Side-chain changes in a nanobody against very short patch repair endonuclease

An arginine on a helix of the target, very short patch repair endonuclease, offers a binder both a charged tip for hydrogen bonds and a long carbon stem to lean against. We follow a nanobody modelled against this helix and the surface beside it. Nobody has measured binding here: every structure and outcome is a computed prediction.

Target sequence: MADVHTPEQRSFNMSRVKSKDTKPELMVRKFLHAHGFRYKLHDNTLPGKPDIVLPKYKTVIFVHGCFYHGHEGCRYFVVPKTRTEWWLNKINGNRLRDAANNARISEANWRIVTVFECELKPKSRQLTLQNLLGLLKPIST

Starting nanobody: QVQLVESGGGLVQAGGSLRLSCAASGFTLSSYDTYWYRQAPGKEREWVAAIVGGYDLGEYADSVKGRFTISRDNAKNTVYLQMNSLKPEDTAVYYCYVHRLRQYWGQGTQVTVSA

Numbering is sequential along each chain, with no antibody scheme. At the start, the binder's CDR2 loop covers target N92, L96 and that arginine, R95. Binder Y35 in CDR1 and framework residues Y37 and W47 lie further along the helix, while CDR3 reaches the target strand at R111 and I112. Each variant is compared with its parent, the best design so far, and its changes are kept only if it improves on that parent.

The first variant changes Y to R at position 35 and R to E at position 100, and predicted affinity falls sharply. In the parent, Y35 rests on target A99, N102 and A103 and hydrogen-bonds to N102, while R100 in CDR3 forms a salt bridge with target E119. The variant has no reliable placement. A charge among alanines and an acid facing an acid could both be responsible.

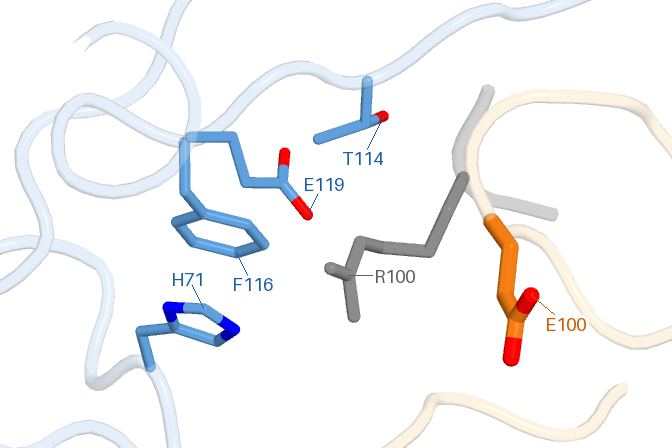
R to E at position 100, overlaid on the parent's pose, with the old side chain gray, the new one orange and target residues including T114, F116 and E119 blue. Only one of the repeated predictions is pictured each time, with dashes for its possible hydrogen bonds; the description keeps to bonds found in a majority of the models.

Changing Y to L at position 35 alone also brings a steep fall in predicted affinity. The binder cannot be placed with confidence, so there are no new contacts to read. Leucine is hydrophobic, but probably cannot cover target A99, N102 and A103 as a flat ring does.

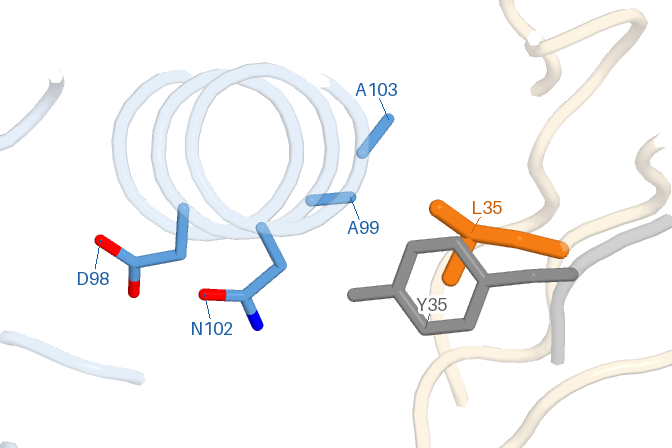
Y to L at position 35, beside target A99, N102 and A103.

With S to V at position 31 and L to R at position 101, predicted affinity falls. The parent's S31 in CDR1 has no consistent target contact, and its L101 in CDR3 only brushes a patch including target V113, V115 and L135. Arginine may suit that greasy patch poorly, but the pose is uncertain and the two changes cannot be separated.

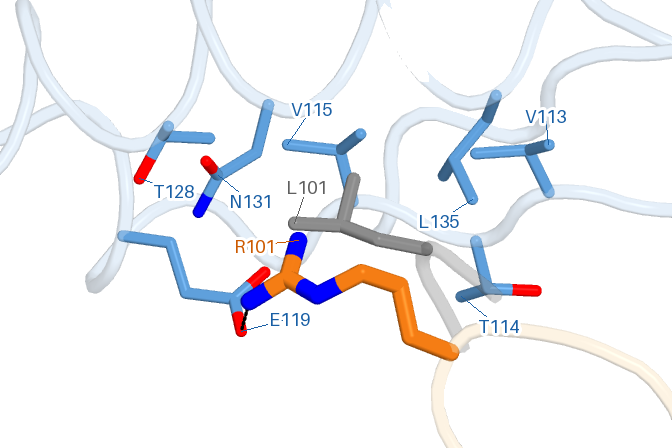
L to R at position 101, near target V113, V115, N131 and L135.

Pairing Y to F at position 35 with Y to H at position 55 lowers predicted affinity. Phenylalanine keeps the ring but lacks the hydroxyl for bonding to target N102. Histidine shortens the CDR2 side chain that lies along target R95 and hydrogen-bonds to it. Either loss could matter, and no dependable pose emerges to distinguish them.

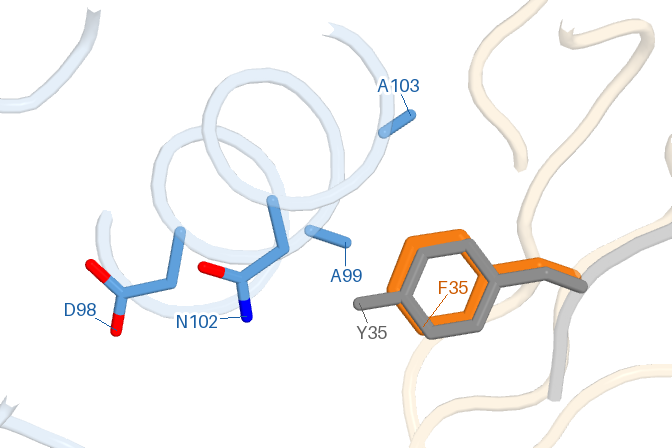
Y to F at position 35, with target A99, N102 and A103.

Next comes V to I at position 52, and predicted affinity falls. Both side chains sit in CDR2 against target R95 and L96. With isoleucine, binder Y55 loses its hydrogen bond to R95, while the backbone of binder G53 gains one. Binder Y55 and W47 also gain contact with target N92 and E107, respectively. The extra carbon seems to rearrange the loop at a cost these gains do not repay.

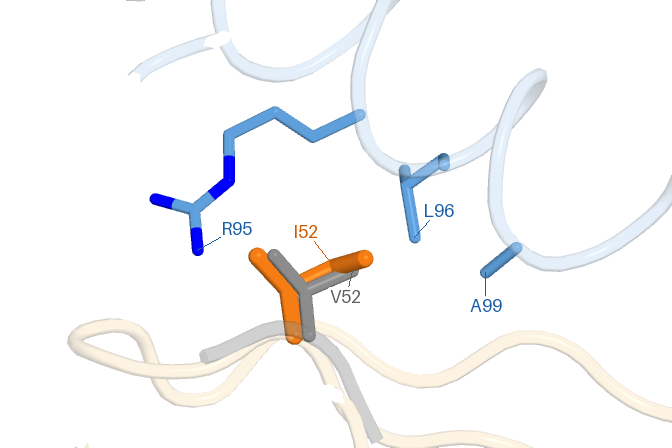
V to I at position 52, beside target R95, L96 and A99.

A change of H to N at position 99 raises predicted affinity. This CDR3 histidine touches target N102 and I112 and hydrogen-bonds to N102. Asparagine instead bonds to the backbone of I112, and binder Q103 loses contact with target R111. A compact amide is a good partner for exposed strand backbone, which may explain the gain. This variant becomes the parent.

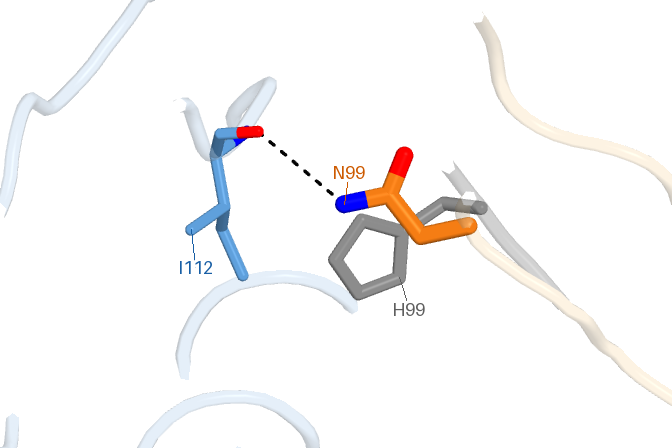
H to N at position 99 beside target I112, with the old binder overlaid on the new pose.

On the new parent, Y to S at position 35 sends predicted affinity far down. Binder Y35 now lies on target A103 without its earlier hydrogen bond, yet replacing it leaves no trustworthy pose. Serine keeps a hydroxyl on a much shorter side chain, suggesting that the ring's reach and surface are what is missed.

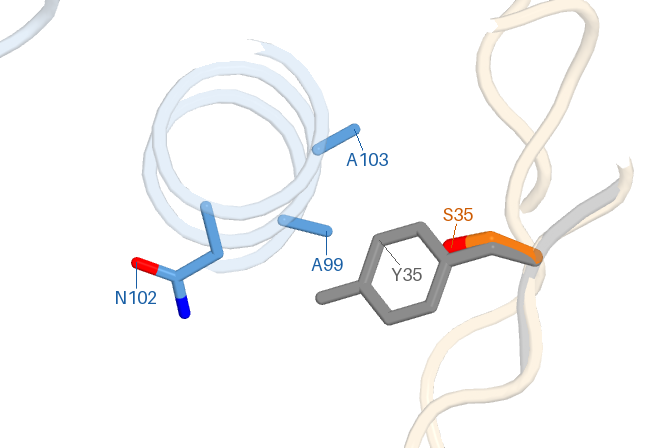
Y to S at position 35, overlaid on the parent's pose near target A99, N102 and A103.

Combining Y to E at position 35 with Y to S at position 55 causes a large fall in predicted affinity. The parent's Y55 hydrogen-bonds to target E72 and R95, a span serine is unlikely to manage, and glutamate would bring charge to the methyl group of target A103. Both explanations are tentative, since the binder's placement is unresolved.

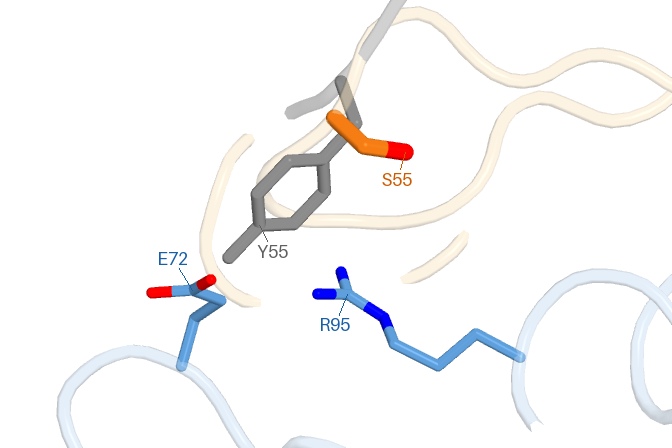
Y to S at position 55, with target E72 and R95.

When V to I at position 52 accompanies Y to G at position 97, predicted affinity falls heavily. Glycine removes the CDR3 ring that leans on target S106, and no convincing complex results. Isoleucine, beside target R95 and L96, costs less alone on the earlier parent, so losing the ring plausibly adds to the damage.

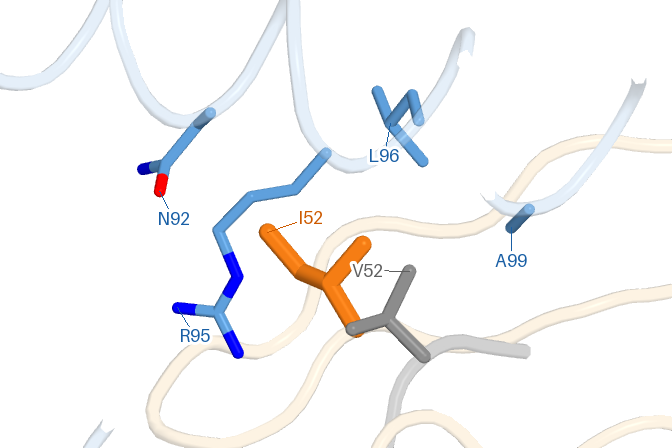
V to I at position 52, near target N92, R95 and L96.

Changing Y to R at position 97 lowers predicted affinity. Where tyrosine rests on target S106, arginine hydrogen-bonds to both S106 and N102. The backbone of binder G53 gains a bond to target R95, and binder L101 meets target V113 and N131, but binder Y55 loses its bond to target E72. New hydrogen bonds need not be a net gain, perhaps because a flexible, charged side chain is costly to immobilize and strip of water.

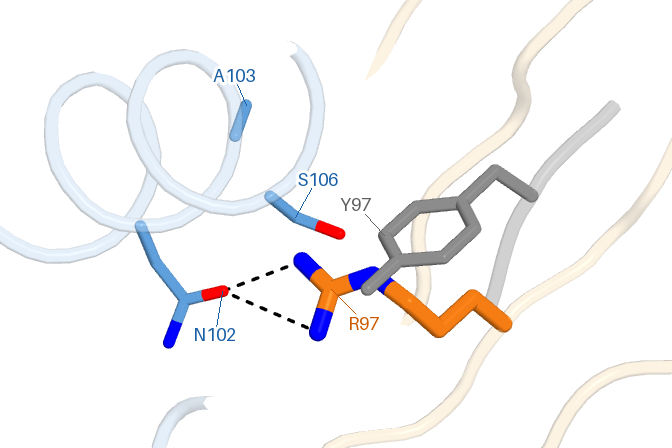
Y to R at position 97, beside target N102, A103 and S106.

With D to G at position 33 alongside Y to R at position 97, the fall in predicted affinity is severe. Binder D33 in CDR1 only grazes target A99, yet this variant has no settled pose and fares worse than the arginine alone. The contacts do not explain the extra cost, though glycine may loosen the loop.

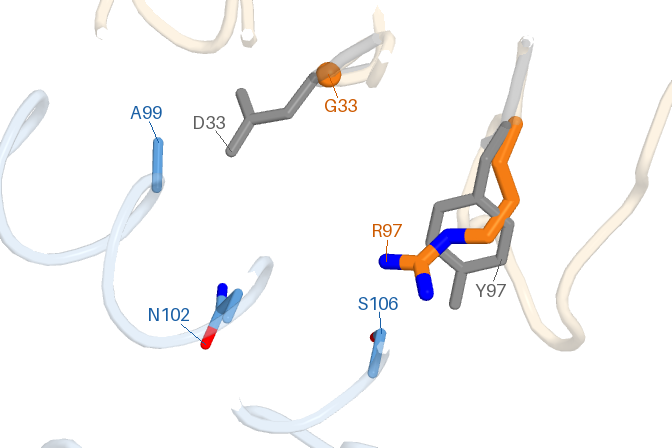
D to G at position 33 and Y to R at position 97, overlaid on the parent's pose near target A99, N102 and S106.

After V to A at position 52, predicted affinity drops steeply. Alanine probably leaves a gap where valine meets target R95 and L96, although the variant cannot be positioned reliably. Since the larger isoleucine also loses ground, this spot appears sensitive to size in both directions.

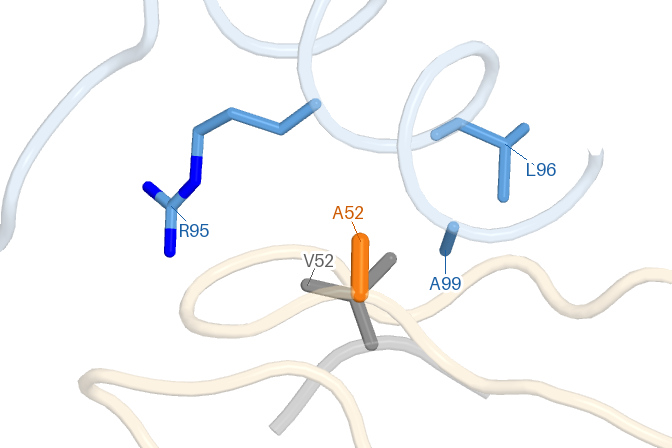
V to A at position 52, with target R95, L96 and A99.

Changing G to S at position 58 and E to V at position 59 makes predicted affinity rise. In CDR2, position 58 skims target L96 both before and after. Binder E59 hardly reaches target L96 and A100, whereas valine settles onto A100, and binder Y55 gains close contact with target E72. A nonpolar partner for alanine is a reasonable explanation, but neither change is tested alone. Both carry forward.

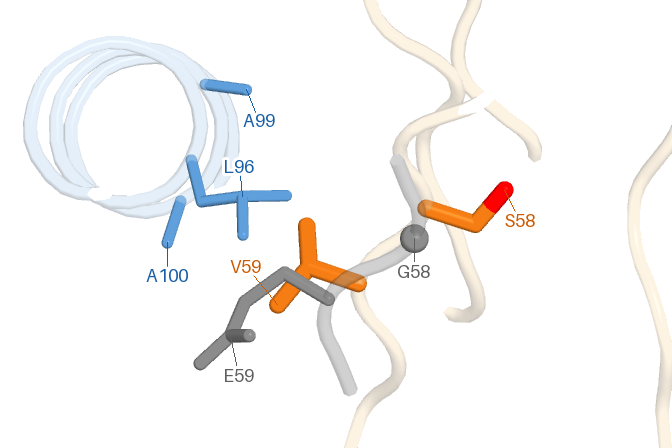
G to S at position 58 and E to V at position 59, near target L96, A99 and A100.

Together, D to V at position 33 and Y to F at position 97 reduce predicted affinity. Valine, like aspartate, scarcely meets target A99. This parent's Y97 both touches and hydrogen-bonds to target S106, while phenylalanine loses the bond and most of the contact. Binder R102 gains contact with target L135. The missing hydroxyl may matter, but so may the valine.

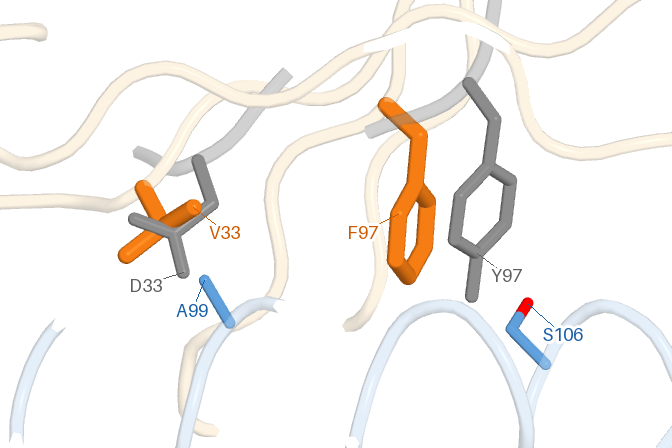
D to V at position 33 and Y to F at position 97, with target A99 and S106.

With Y to N at position 35, predicted affinity falls a long way. The parent's ring covers target N102 and A103, and without it the pose is again uncertain. The amide that suits binder position 99 apparently cannot replace a broad surface against the helix.

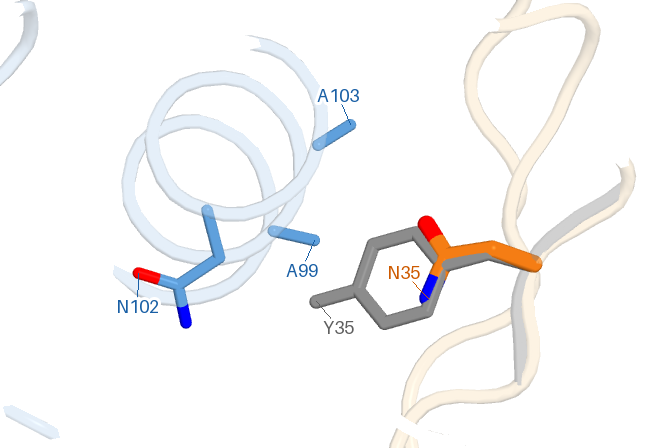
Y to N at position 35, overlaid on the parent's pose beside target A99, N102 and A103.

A change of L to G at position 101 lifts predicted affinity, and it is kept. Both residues make only glancing contact with target L135, so the contacts offer no explanation. Glycine might let CDR3 adopt a less strained shape.

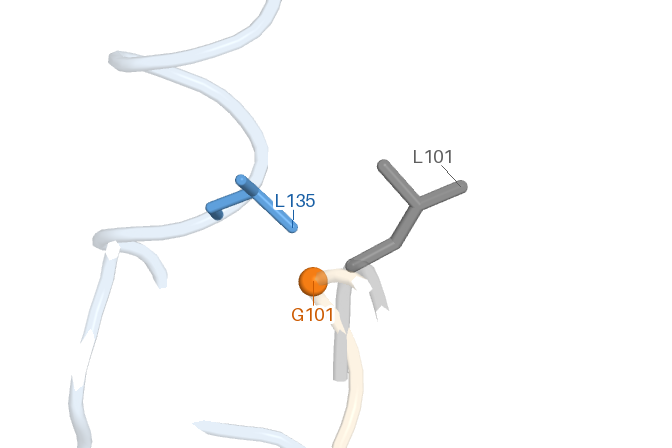
L to G at position 101, near target L135.

On this parent, Y to G at position 97 cuts predicted affinity sharply. Tyrosine's contact with target S106 disappears, and glycine finds no lasting partner. Binder N99 also loses its bond to the backbone of target I112, and binder Q103 loses the contact with target R111 that it has in this parent. The ring may therefore help hold neighbouring CDR3 residues against the strand.

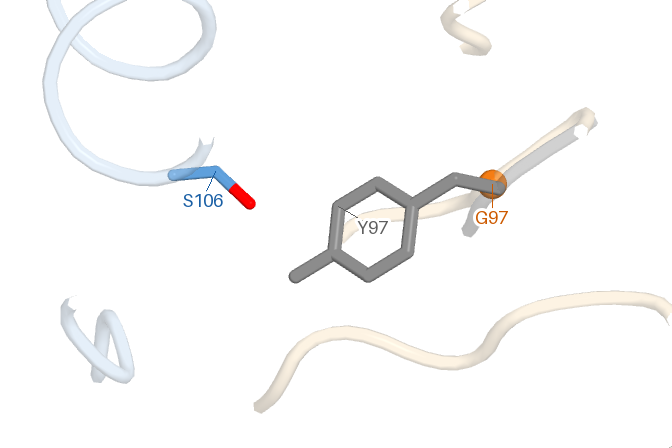
Y to G at position 97, beside target S106.

The best design carries H to N at position 99, G to S at position 58, E to V at position 59 and L to G at position 101. Its predicted affinity is far above that of the start, and its interface is modelled with confidence.

Final nanobody: QVQLVESGGGLVQAGGSLRLSCAASGFTLSSYDTYWYRQAPGKEREWVAAIVGGYDLSVYADSVKGRFTISRDNAKNTVYLQMNSLKPEDTAVYYCYVNRGRQYWGQGTQVTVSA

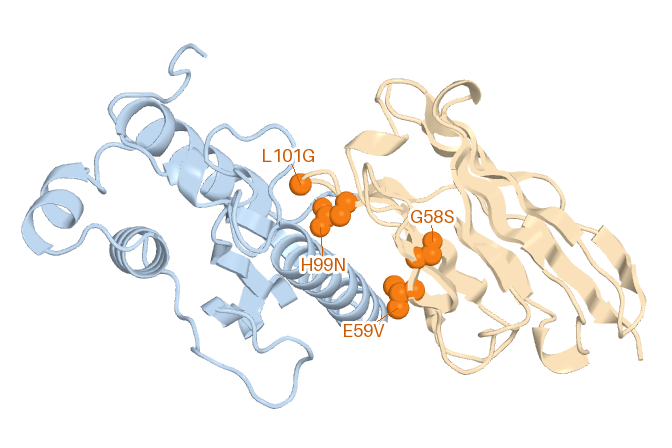
The final complex, with the target pale blue, the binder pale orange and side chains that differ from the start as orange spheres.

Against this target, the predictions favor a binder that covers the helix with aromatic and well-sized nonpolar side chains. They prefer tyrosine at position 35 over target A103, tyrosine at 97 against target S106, and valine at 52 beside target R95. Binder Y55 links target E72 and R95, though it is never changed alone. Binder Y37, W47 and L57 also line the helix, with no alternatives tested.

Around that core, the predictions favor asparagine at 99 to bond with the backbone of target I112, glycine at 101, and serine at 58 paired with valine at 59, which covers target A100. They disfavor non-aromatic replacements at 35, glycine or arginine at 97, and either shrinking or enlarging the valine at 52, even when a replacement brings new contacts.